Mutating a nanobody against 5-formyltetrahydrofolate cyclo-ligase

The target was 5-formyltetrahydrofolate cyclo-ligase from Bacillaceae.

Target sequence: MIGMYKDTFRVLSKRILKHIPKQEKKQYAEEITTQLLLSEWWVRAEVIAITVAREIELDTMPIIEKAWKQDKTVVIPKCYPDEDNTMRFYQFTNKNELENVFLDLYEPKEDPKKLVSSQDIDLIIVPGLLFDYQGYRIGYGGGYYDRFLTSYNQDKISIAMELQLVKHVPHEVFDLPVDAVITEKNIYKNPDI

Starting nanobody, numbered sequentially along the chain: QVQLQESGGGLVQAGSSLRLACAATGSTFRINYMGWYRQAPGKQRGMVAIINVEGVTLYADSVKGRFTISRDNAKNTVYLQMNSLKPEDTATYYCHAKRWLRRPFIIRLTDYWGQGTQVTVSS

All structures and effects described here were computed, and none was confirmed by experiment.

The first variant, Y33->N/F105->G, was predicted to be highly advantageous. In CDR1, Y33 had rested against the target's helical T34, Q35 and L38, and asparagine kept only the hydrogen bond to Q35. In CDR3, glycine gave up the contact of F105 with target P191 but preserved the backbone hydrogen bond to K189. Nanobody I50 now reached target L38, so removing bulk may have let the surfaces settle together, although neither mutation could be credited alone. This variant became the parent sequence.

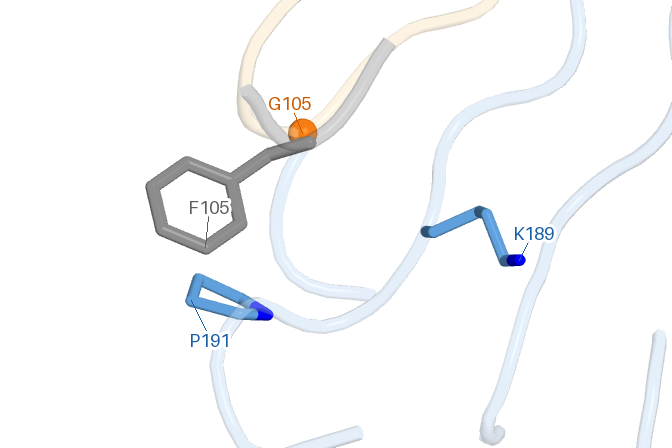
F105->G beside target K189 and P191, with the old side chain in gray, the new one in orange and target residues in blue. In every panel, a dashed line is a polar contact in that particular model; the text goes by what most predictions agree on, which may be fewer bonds.

With I106->Y/I107->E, the modelled interface deteriorated sharply, and the parent sequence was kept. Both positions lie in CDR3, alongside a target strand. Tyrosine touched N186 and Y188 as isoleucine had. Glutamate retained the backbone hydrogen bond to target I187 but lost the side-chain contact with it, and the bond from nanobody G105 to target K189 disappeared. A charged group probably made a poor neighbour for the hydrophobic I187.

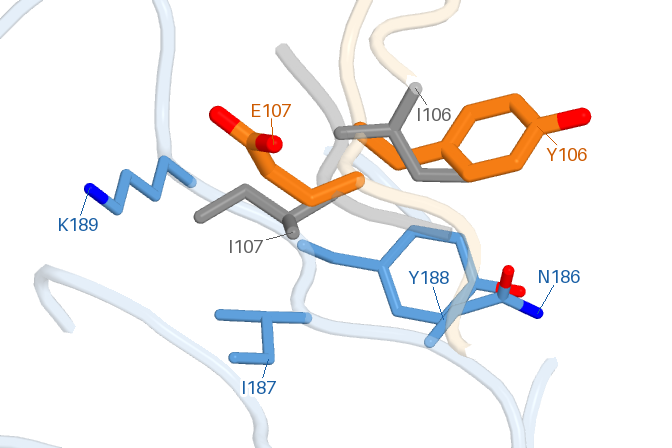
I106->Y/I107->E with target N186, I187, Y188 and K189.

I50->P/K98->R/L109->S was expected to hurt and was not carried forward. Proline 50 in CDR2 added target T34 to the existing L38 contact, while arginine 98, replacing a lysine that grazed Q35, hydrogen-bonded to the backbone of target E184. Serine 109 kept the backbone bond to target K185 and made new hydrogen bonds, but lost the leucine's packing against Q35, K185, N186 and I187. The polar gains apparently did not repay that loss, though proline may also have strained its own strand.

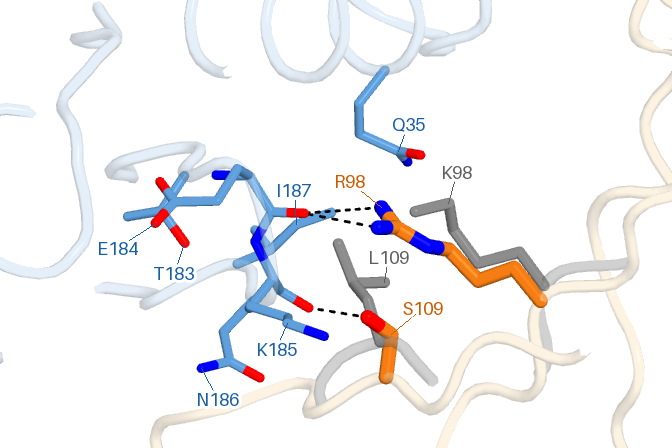
L109->S/K98->R with target Q35 and T183 through I187.

The modelled interface improved with F29->S/E54->A. Position 29 in CDR1 made no steady contact with the target before or after. E54 in CDR2 had sat near the target's E40, and alanine removed that pairing of negative charges without adding a contact. Relief of repulsion was a plausible explanation, although it was not tested separately. Both mutations entered the parent sequence.

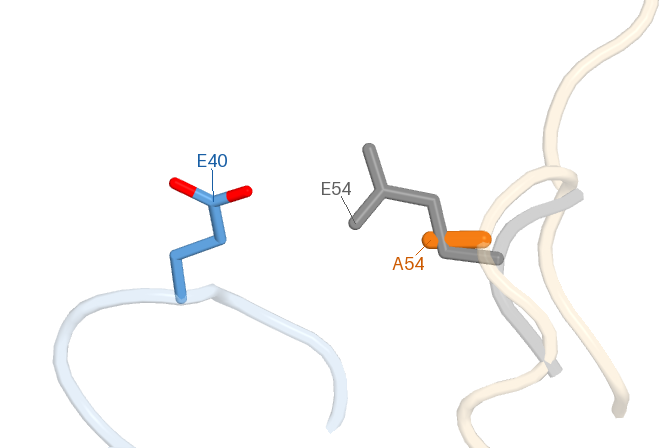
E54->A near target E40.

Y59->D/K98->H/L109->V was predicted to be very damaging and was discarded. In the parent sequence, the backbone of CDR2 residue Y59 hydrogen-bonded to target K66, K98 brushed Q35 and E184, and L109 lay between Q35 and the stretch from K185 to I187. The variant could not be placed reliably on the target, so its contacts were unknown. The shorter, β-branched valine may have filled the leucine's site poorly, but the other mutations could also have been responsible.

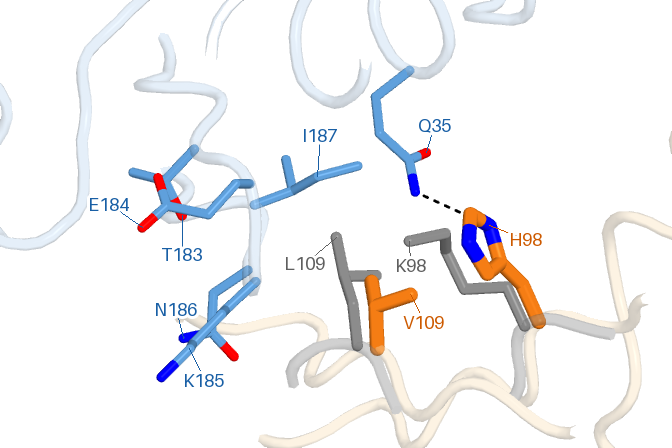
L109->V/K98->H with target Q35 and T183 through I187.

The CDR2 variant N52->S/L58->D/Y59->F was expected to hurt severely, leaving the parent sequence unchanged. Serine lost the hydrogen bond from N52 to the backbone of target L38. Aspartate traded the leucine's contacts with target T34 and L37 for a salt bridge to K66, while phenylalanine preserved the backbone bond at position 59. Nanobody N33 also gained a contact with L38. An exposed salt bridge competes with water and was probably a poor substitute for the lost packing and hydrogen bond.

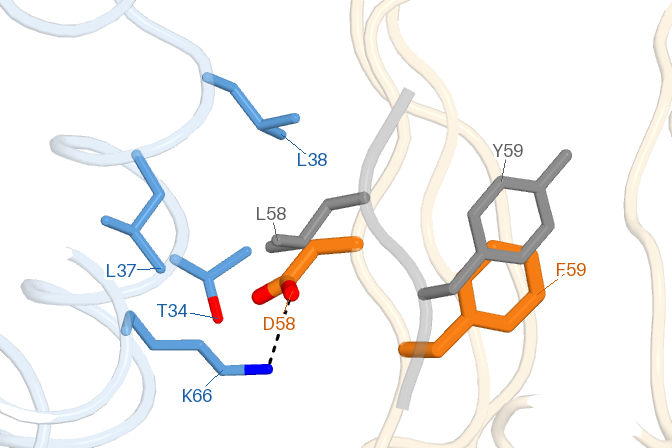
L58->D/Y59->F with target T34, L37, L38 and K66.

For N52->W/Y59->Q/L109->D, the modelled interface deteriorated greatly, and the variant was dropped. No dependable binding arrangement emerged. Judging from the parent sequence, tryptophan put a large ring where asparagine had bonded to the backbone of target L38, and aspartate put a charge where leucine had met target I187. Either could have been disruptive. Position 59 had reached target K66 through its backbone, making the role of glutamine harder to judge.

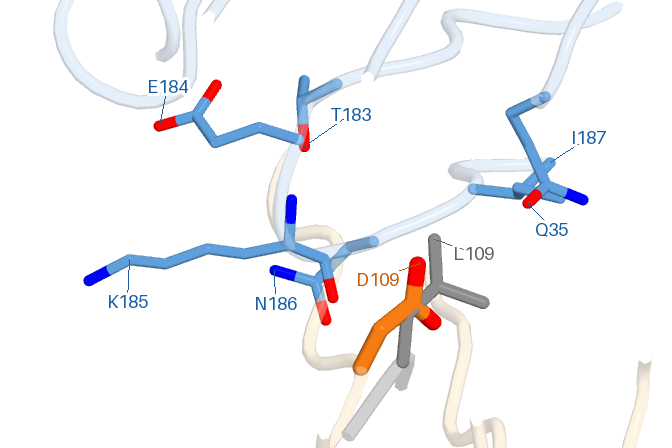
L109->D overlaid on the parent's pose, with target Q35 and T183 through I187.

N52->L/L109->Y was predicted to be strongly damaging and was set aside. Leucine 52 touched target L38 but could not reproduce the asparagine's hydrogen bond. Tyrosine 109 kept the old contacts, reached target E184 and hydrogen-bonded to Q35. Elsewhere, however, nanobody V56 lost target L38 and V43, and nanobody W100 lost I187. The new side chains may have gained local contacts at the cost of displacing the rest of the interface.

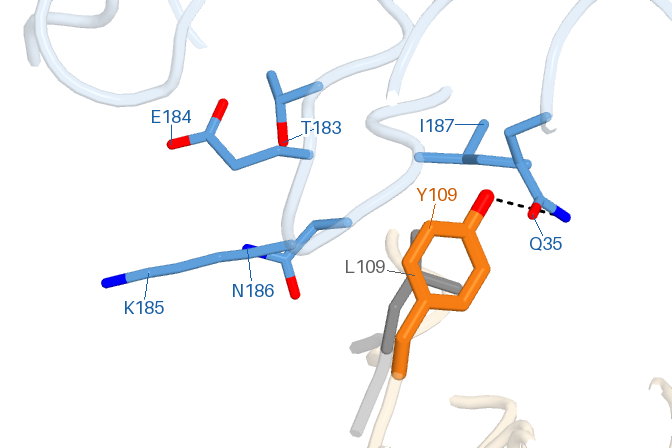
L109->Y with target Q35 and T183 through I187.

The CDR3 variant G105->I/I106->F/L109->I was also expected to hurt badly and was not retained. Phenylalanine 106 and isoleucine 109 touched the same target residues as their predecessors. Isoleucine 105, however, lost the backbone hydrogen bond to K189 and lay against target Y133 instead, while nanobody I107 lost its side-chain contact with I187. This suggested that even hydrophobic replacements could disturb the alignment of the loop with the target strand.

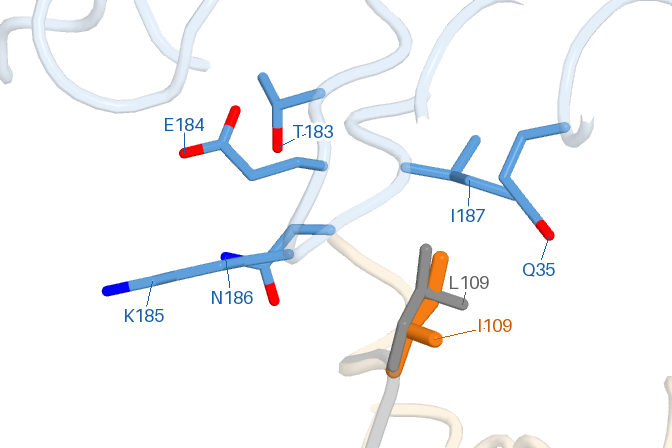
L109->I with target Q35 and T183 through I187.

I107->D/L109->D made the modelled interface deteriorate drastically, so the parent sequence stood. The original residues had both touched target I187 and formed backbone hydrogen bonds to I187 and K185, respectively. The variant's position on the target was too uncertain to interpret. Aspartates are costly to remove from water and were probably ill suited to this hydrophobic contact, particularly with target E184 nearby.

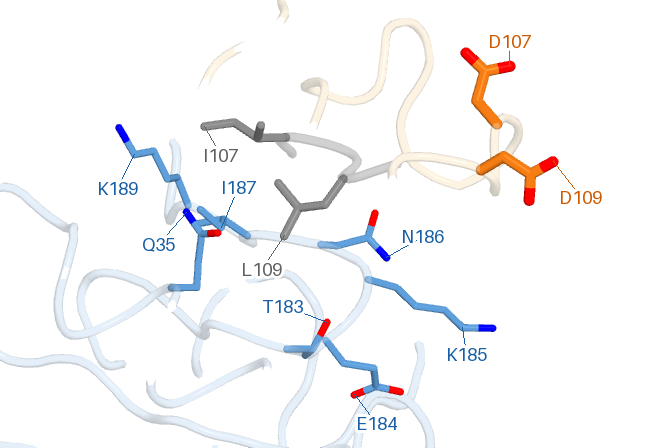
L109->D/I107->D overlaid on the parent's pose, with target Q35, T183 through I187, and K189.

L58->R/R108->K was predicted to be highly damaging and was rejected, with no trustworthy placement of the nanobody. R108 in CDR3 had only skimmed target K185 and N186, and lysine conserved its charge. The likelier cause was arginine 58, which replaced the leucine against target T34 and L37 with a long, charged side chain near K66. Both this variant and the one carrying aspartate 58 were consistent with a need for nonpolar packing there.

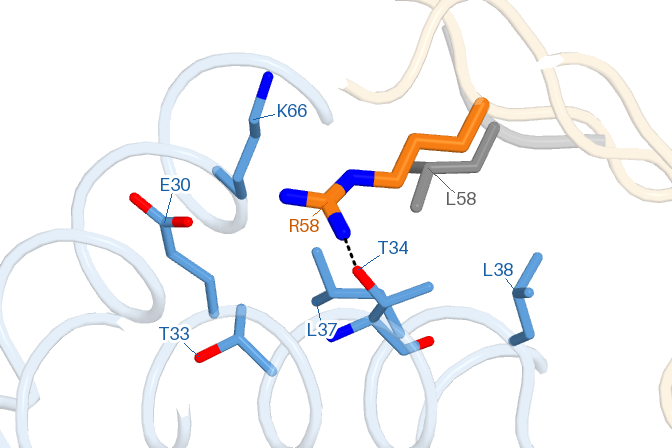
L58->R with target E30, T33, T34, L37, L38 and K66.

W100->Y/G105->R was predicted to be tolerated, but offered no clear gain and was not adopted. Tyrosine 100 in CDR3 exchanged the tryptophan's contact with target I187 for a hydrogen bond to Q35. Arginine 105 touched target P191 and, unlike the earlier isoleucine, maintained the backbone bond to K189. Position 105 therefore seemed able to accept a large side chain when the backbone pairing survived.

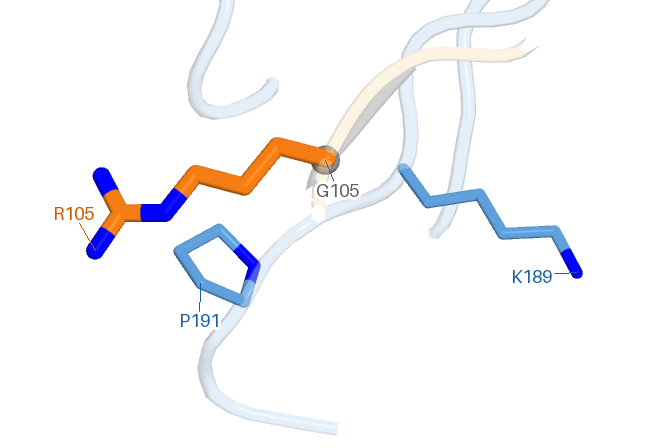
G105->R with target K189 and P191.

R30->N/V56->T/R99->Q was expected to help, and it became the parent sequence. Neither position 30 in CDR1 nor position 99 in CDR3 contacted the target steadily, before or after mutation. In CDR2, threonine 56, similar in shape to valine but more polar, kept the contact with target L38 and lost that with V43. These contacts did not explain the gain, and no mutation could be singled out.

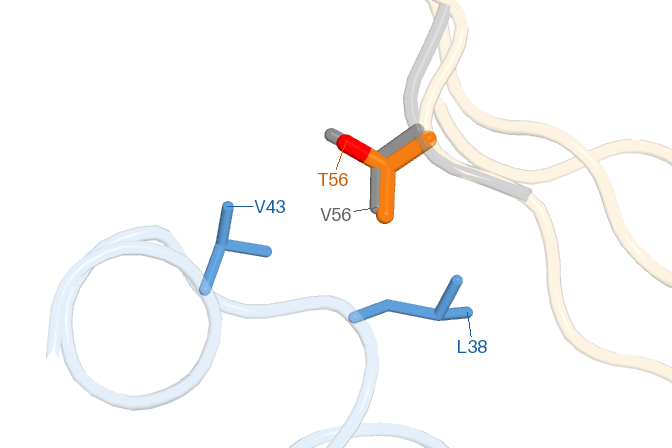
V56->T with target L38 and V43.

The modelled interface held roughly steady with W100->F/R102->E/T110->N, and the parent sequence was retained. Phenylalanine 100 lay against target Q35, whereas tryptophan had touched I187. Glutamate 102 removed a positive charge from the vicinity of target K189 but formed no lasting salt bridge. Position 110 had no steady contact in either form. Removing a like-charge pair thus did not guarantee a predicted benefit.

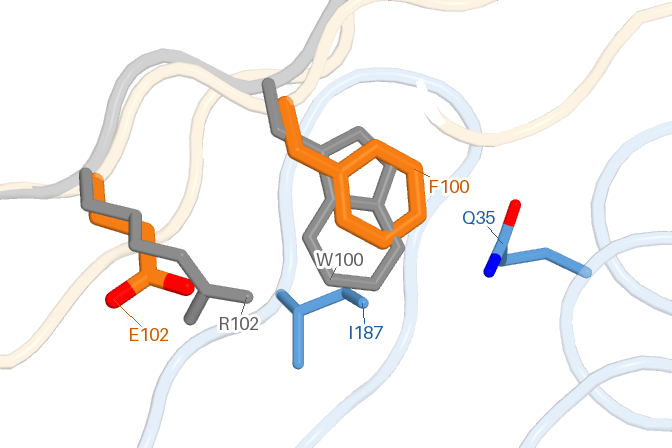
W100->F/R102->E with target Q35 and I187.

W100->F/R102->E alone was likewise predicted to be tolerated and was not carried forward. Phenylalanine again met target Q35 in place of I187, and glutamate again found no partner, while nanobody L58 lost a contact with target L38. The similar outcome with and without T110->N suggested that this mutation mattered little.

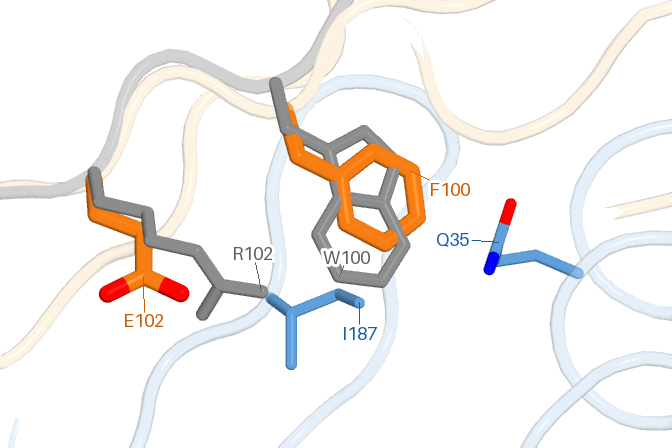
W100->F/R102->E, without the mutation at position 110, beside target Q35 and I187.

N33->S/T56->F/I107->W was expected to hurt greatly and was discarded. In the parent sequence, N33 hydrogen-bonded to target Q35, T56 touched L38, and I107 paired with the backbone of I187. The variant yielded no reliable arrangement of the two proteins. Serine may have been too short to reach Q35, and the new aromatic rings may have crowded their sites, but these possibilities could not be separated.

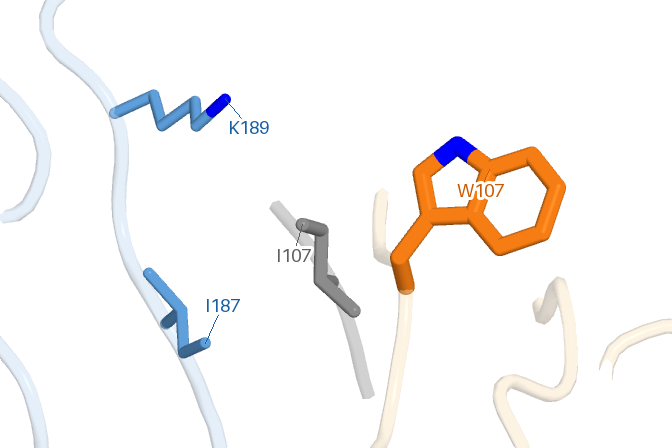
I107->W overlaid on the parent's pose, with target I187 and K189.

N33->S/L58->P was predicted to be severely damaging and left the parent sequence in place. Serine lost the hydrogen bond to target Q35 and made only a glancing contact with L38. Proline still touched L38 but no longer reached T34 or L37, and a new contact between nanobody N52 and target L38 evidently did not compensate. Both mutations seemed to weaken the modelled hold on the target helix, and proline may also have distorted the CDR2 backbone.

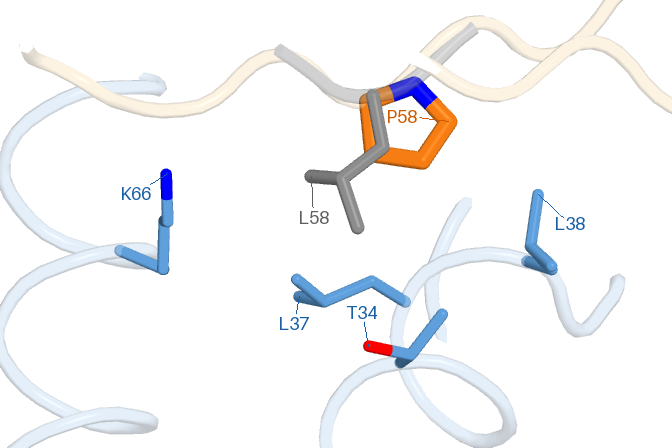
L58->P with target T34, L37, L38 and K66.

The best design overall carried F29->S/R30->N/Y33->N/E54->A/V56->T/R99->Q/F105->G. Its interface was modelled with confidence and was predicted to be far better than that of the starting nanobody.

Final sequence: QVQLQESGGGLVQAGSSLRLACAATGSTSNINNMGWYRQAPGKQRGMVAIINVAGTTLYADSVKGRFTISRDNAKNTVYLQMNSLKPEDTATYYCHAKQWLRRPGIIRLTDYWGQGTQVTVSS

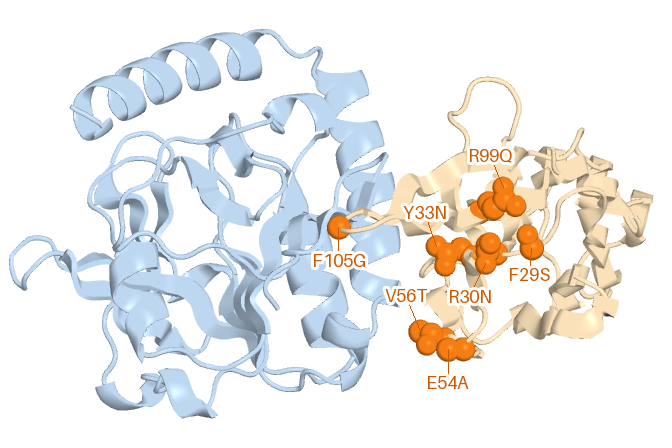
The final complex, with the target in pale blue, the nanobody in pale orange and the side chains that differ from the start as orange spheres.

The predictions favored a binder that held two parts of this target together, although mutations were always tested in groups and individual preferences remained inferences. On the target helix bearing T34, Q35, L37 and L38, they favored leucine at nanobody position 58, modest side chains at 50 and 56, and asparagines at 33 and 52 for hydrogen bonds to Q35 and the L38 backbone. Nearby, nanobody D61 formed salt bridges with target K66 and K69, the Y59 backbone bonded to K66, and framework Q44 bonded to target Q23.

Along the target stretch from K185 to K189, the predictions favored backbone pairing through CDR3 positions 105, 107 and 109, with isoleucines at 106 and 107 and leucine at 109. Every variant replacing that leucine fared worse, whereas position 100 accepted other aromatic rings and 105 accepted glycine or arginine. The models argued against charges at nanobody positions 58, 107 and 109, extra bulk at 52, 107 and 109, serine at 33 and, more tentatively, an acidic residue near target E40. New polar contacts did not appear to repay the loss of close packing at 58 or 109.